# Designing a minibinder for a dehydrogenase NAD-binding domain

The target is the D-isomer specific 2-hydroxyacid dehydrogenase NAD-binding domain-containing protein from Rotaria sp. Silwood2, possibly just one domain of it.

Target sequence: MSDSTIGIVGLGRIGLAIARRLQSMAIKKILYSGTRKKQFDSDEDKQLFSFVPFDQLLEESDFVIISCSLNSQTKNMFDSCAFKKMKKDAILINVSRGEIVDQDALYDALTTGKIAAAGNSNI

Starting binder sequence: LKRRFELLARVGEGLARFVVIRDGDVITITVEQDGRRYTKEIPADDVELDALEIEAYIKQFVPAEDPVEVIQDDDGNVLAVVIIRPRQ

Every structure and change in binding described here is a computed prediction, not a measurement.

1. The first swap is E69I, in the binder's fifth strand, where the glutamate rests against target M25. Is this design predicted to bind more strongly or more weakly than the starting one? Neither; they are about on par. Isoleucine still meets M25, and binder I84 picks up target F63, but neither brings a clear gain, so the starting design stays.

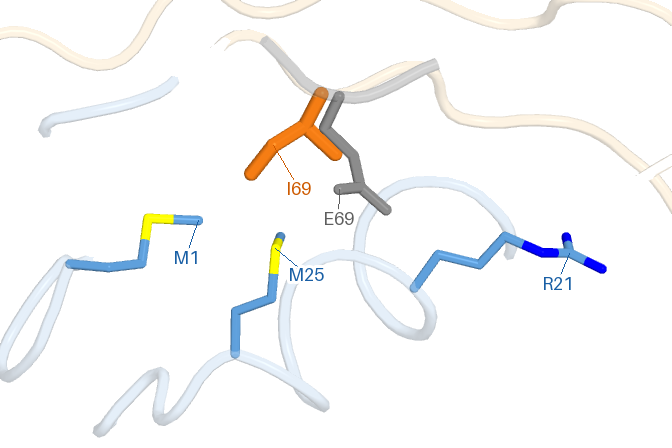
E69I is shown with target M1, R21 and M25, the old side chain in gray, the new one in orange and target residues in blue. Throughout, dashed lines are the polar contacts of just the one model drawn; only those that persist from model to model count as bonds in the text.

2. In the binder's first strand, A9 touches target A117, while R10 touches target G113 and hydrogen-bonds to the backbone of L110, T111 and A116. How does A9I/R10Y change predicted binding? It erodes it severely and is dropped. No reliable bound arrangement emerges, so new contacts cannot be described. Losing arginine's hydrogen bonds or crowding alanine's small space could each be responsible.

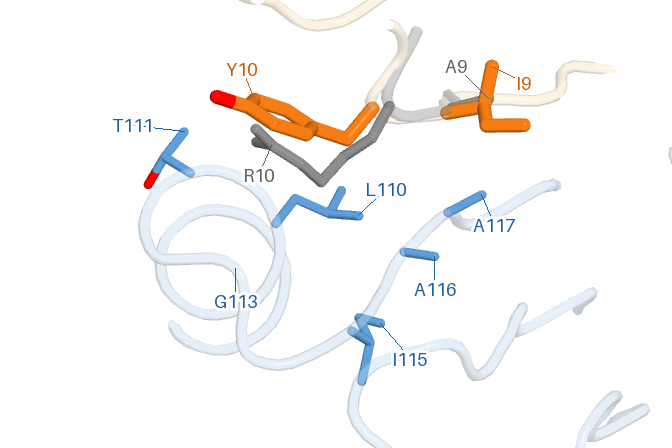
A9I/R10Y is shown with target L110, T111, G113, I115, A116 and A117.

3. Binder P67, in the fifth strand, has no steady target contact, and V82, in the sixth, lies against target L22 and F63. Is P67R/V82F an upgrade? Yes, a predicted upgrade, and it becomes the best design so far. F82 keeps both partners and reaches target I18, I91 and I93, though binder I71 loses L22. R67 only grazes target M1 and M25, and binder K2 and R4 gain backbone hydrogen bonds to target N122. The larger ring plausibly fills a hydrophobic patch, but the paired swaps cannot be credited separately.

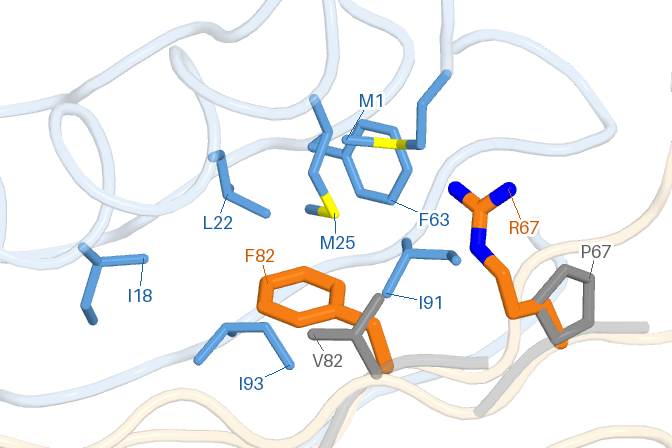
P67R/V82F is shown with target M1, I18, L22, M25, F63, I91 and I93.

4. Binder L8, in the first strand, leans on target L110 and pairs its backbone with A118. Should L8Y be avoided? Not necessarily; it is predicted to be neutral, and L8 stays. Tyrosine loses L110 but keeps the backbone hydrogen bond, suggesting that the leucine's packing is not essential.

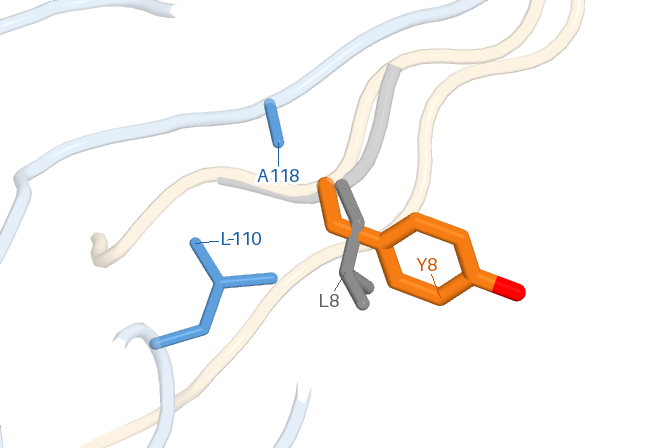
L8Y is shown with target L110 and A118.

5. Binder Q72, in the fifth strand, makes a backbone hydrogen bond to target R21, and I84, in the sixth, now touches target M1. Could Q72A/I84T give the target a stronger partner than the best design so far? No, an equivalent one in the prediction, so neither swap is kept. Alanine preserves the bond, which needs only the backbone, and T84 settles against target F63. Binder I71 gains target L22 and M25 while F82 loses I18, changes that may offset each other.

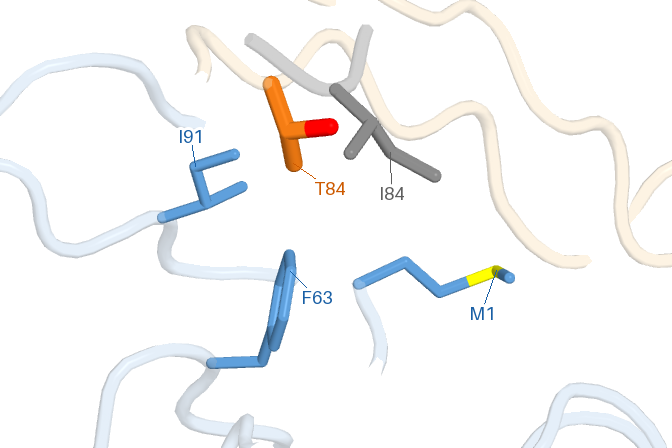
I84T is shown with target M1, F63 and I91.

6. Binder K2, in the opening loop, hydrogen-bonds through its backbone to target N122, while Y57, in the helix, has no steady target contact. Does K2E/Y57F weaken or strengthen the modelled association? It strengthens it, and both swaps carry forward. E2 keeps the bond, F57 stays off the target, and binder Q72 loses its bond to target R21. These contacts do not explain the gain.

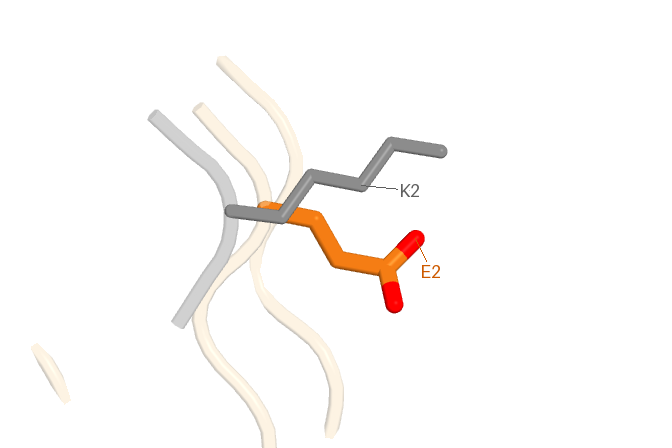
K2E is shown, with no target residue close enough to draw.

7. Binder L8 contacts target L110 and A118, and F82 sits among target I18, L22, F63, I91 and I93. Is the L8E/F82I design expected to be stronger or weaker than the best design so far? Weaker, so it is set aside. E8 keeps only its backbone bond, and I82 reaches only L22 and F63, as valine did. Binder I71 regains target L22, Q72 regains R21, and D74 forms a salt bridge with R21, without making up the loss. Since L8Y gave up L110 harmlessly, the missing ring is a likely cause, although the charge at position 8 may also hurt.

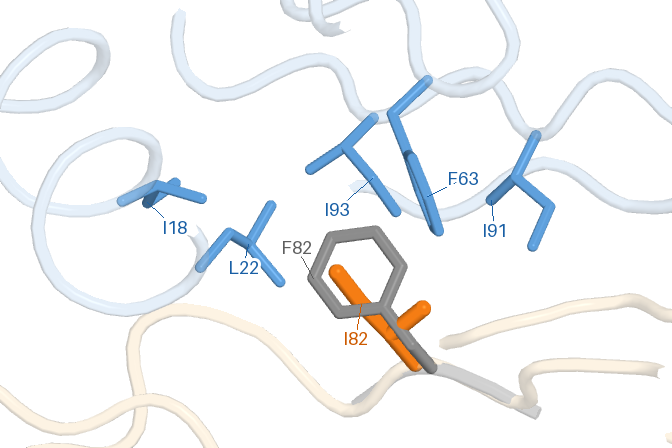
F82I is shown with target I18, L22, F63, I91 and I93.

8. Neither V47, in the binder's helix, nor D66, in one of its loops, steadily touches the target. What does V47I/D66W do to computed binding? It boosts it, making this the best design so far. Neither new side chain finds a lasting contact, and binder L79 loses target I18. An effect on the binder's own fold is possible, but the interface offers no explanation.

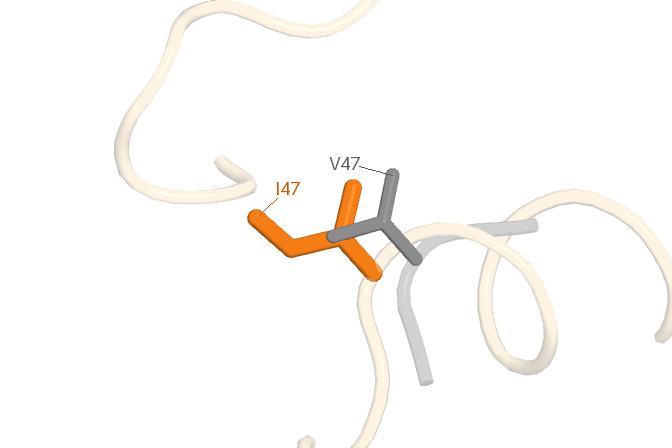
V47I is shown, with no target residue close enough to draw.

9. Binder E69 still rests on target M25, now in a design carrying the swaps from designs 3, 6 and 8. Is E69I an upgrade here? Yes, the prediction improves, and the swap is kept. I69 packs against M25, and binder L79 recovers target I18. A hydrophobic side chain suits methionine, yet this same swap was neutral in design 1, so its benefit seems to depend on the rest of the binder.

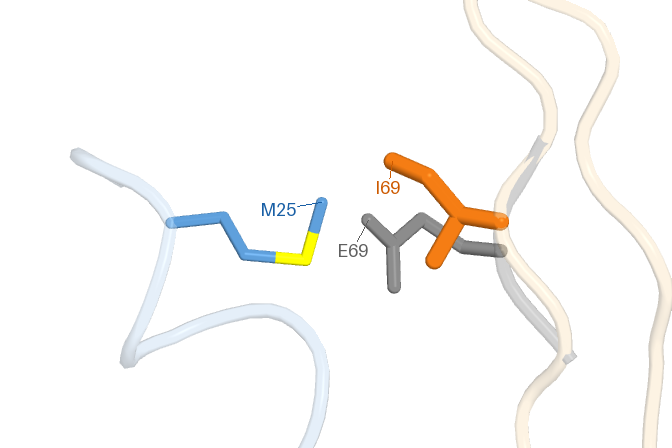
E69I is shown with target M25.

10. Binder E13 lies in a loop without steady target contact. Is E13G a swap to avoid? Not necessarily; predicted binding is about the same, and E13 stays. Glycine makes no contact either, and the loop appears to tolerate its flexibility.

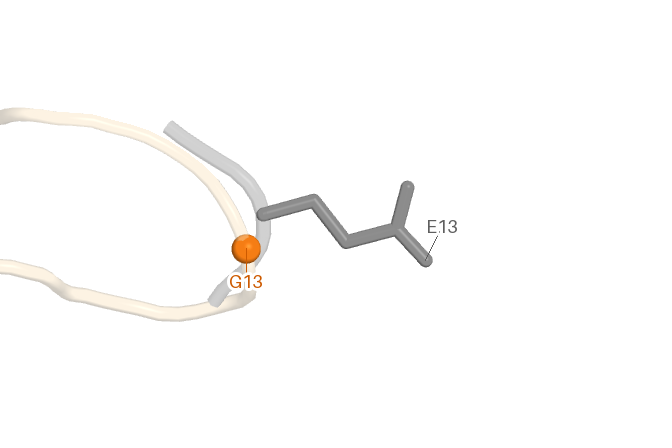
E13G is shown, with no target residue close enough to draw.

11. L49 and D50, in the binder's helix, have no lasting hold on the target. Would L49R/D50N offer it a stronger partner? No, a comparable one is predicted, and the pair is not kept. The swaps make the helix more positive, but neither engages the target, which probably explains the small effect.

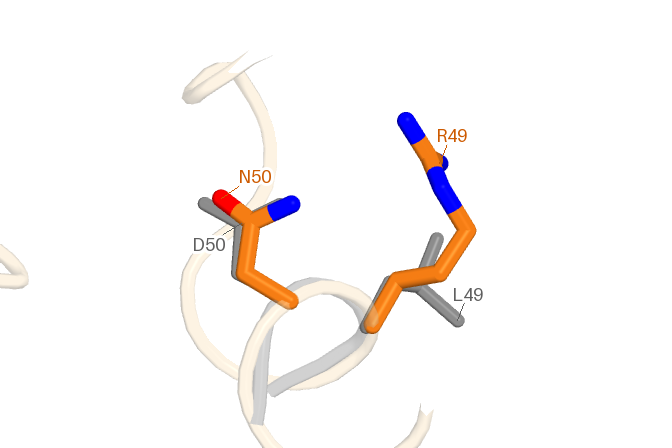
L49R/D50N is shown, with no target residue close enough to draw.

12. Binder T30, in the third strand, has no steady target contact. Does T30I loosen or tighten the predicted association? It does neither, so T30 remains. Isoleucine also stays clear of the target, and as another beta-branched residue it probably suits the strand equally well.

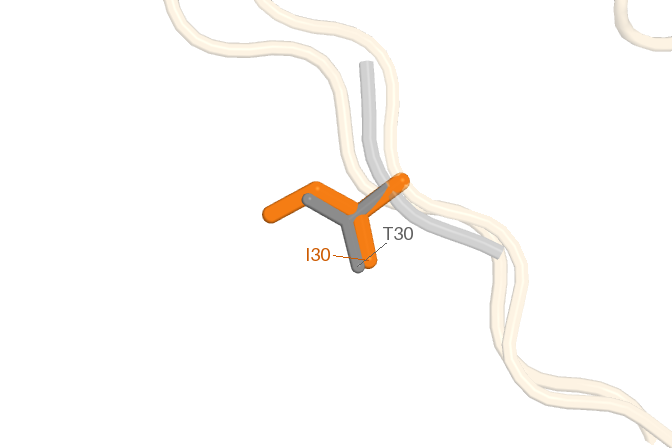
T30I is shown, with no target residue close enough to draw.

13. Binder Q33, in the same strand, also lies outside the interface. Is the Q33K design predicted to be a stronger or weaker binder? Neither; it roughly matches the best design so far and is not adopted. The added charge finds no steady partner on the target.

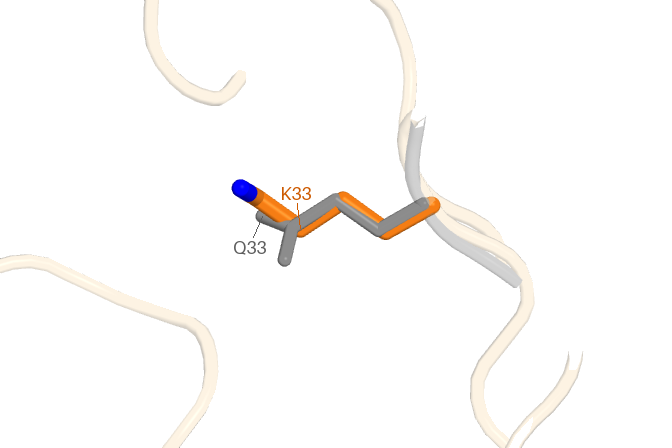
Q33K is shown, with no target residue close enough to draw.

14. L1, at the binder's tip, and E13, in its loop, both lack steady target contacts. How does L1P/E13G alter modelled binding? It leaves it much as it is, and neither swap is kept. The new residues stay off the target. Binder R10 stops packing on target L110 and R87 loses a hydrogen bond to target S4, apparently at little cost.

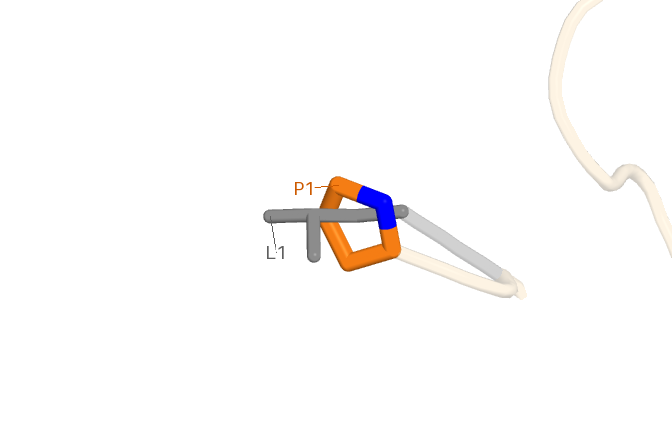
L1P is shown, with no target residue close enough to draw.

15. The next design pairs swaps at binder L1 and T30, both outside the interface. Is L1P/T30I an upgrade? No, more of a sidegrade in the prediction, and it is not carried forward. Neither new residue engages the target, consistent with designs 12 and 14.

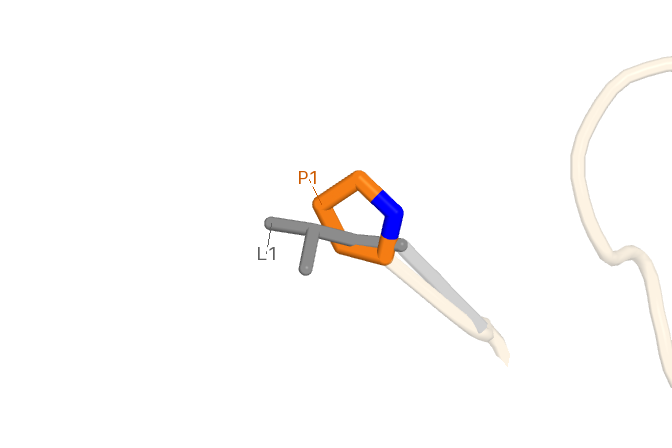
L1P is shown, with no target residue close enough to draw.

16. Binder L7, in the first strand, lies over target A118 and G119. Should L7F be avoided? Yes, predicted binding drops, so L7 stays. The ring keeps A118 and reaches target I91, I93 and A117, but leaves G119, and binder R10 loses its hydrogen bond to target L110. The extra bulk may nudge the strand out of place or crowd binder F82, which already uses I91 and I93.

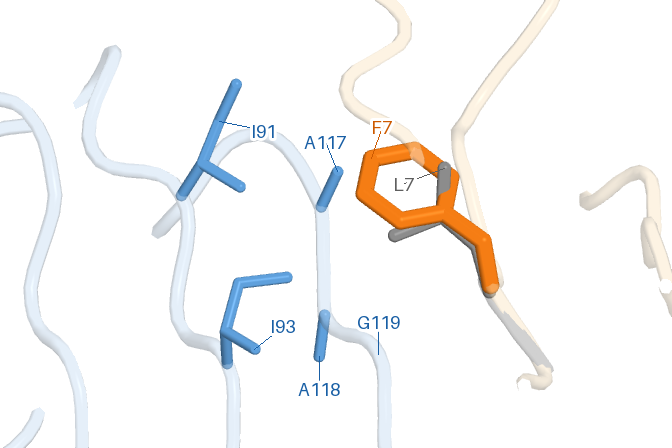
L7F is shown with target I91, I93, A117, A118 and G119.

The best overall is design 9, which carries K2E/V47I/Y57F/D66W/P67R/E69I/V82F. It is predicted to bind far better than the starting design, with a confidently modelled interface.

Final binder sequence: LERRFELLARVGEGLARFVVIRDGDVITITVEQDGRRYTKEIPADDIELDALEIEAFIKQFVPAEWRVIVIQDDDGNVLAVFIIRPRQ

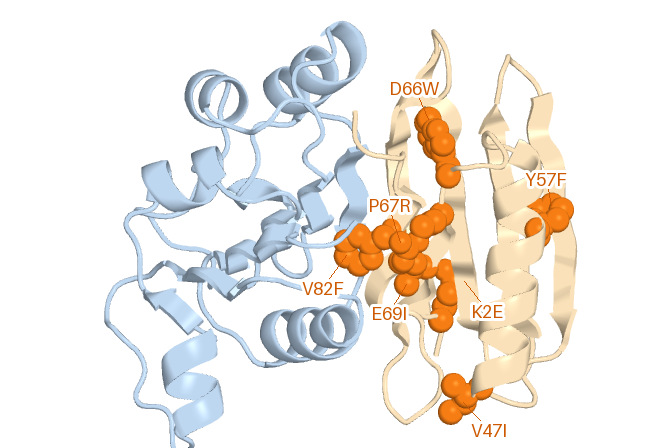
The whole final complex is shown with the target in pale blue, the binder in pale orange and side chains that differ from the start as orange spheres.

The predictions favor a binder that pairs a strand with the target and covers the neighboring hydrophobic patch. The backbones of binder R4, E6, L8 and R10 bond to target N122, N120, A118 and A116, respectively. Along that strand, F5 covers target I93 and G119 to S121, leucine is preferred to phenylalanine at position 7, and position 8 accepts leucine or tyrosine. Small A9 and hydrogen-bonding R10 are best preserved, since replacing them together is very costly in the model.

On the patch, the favored designs place an aromatic ring at binder position 82, against target I18, L22, F63, I91 and I93, with aliphatic I69, I71, L79 and I84 around it. At the edges, binder D74, R85 and R87 form salt bridges with target R21, D89 and D62, though their value is untested. The predictions argue against extra bulk at position 7 and against combining a smaller residue at 82 with a negative charge at 8. Swaps outside the interface are mostly neutral, but K2E/Y57F and V47I/D66W are worth keeping for predicted gains that their contacts leave unexplained.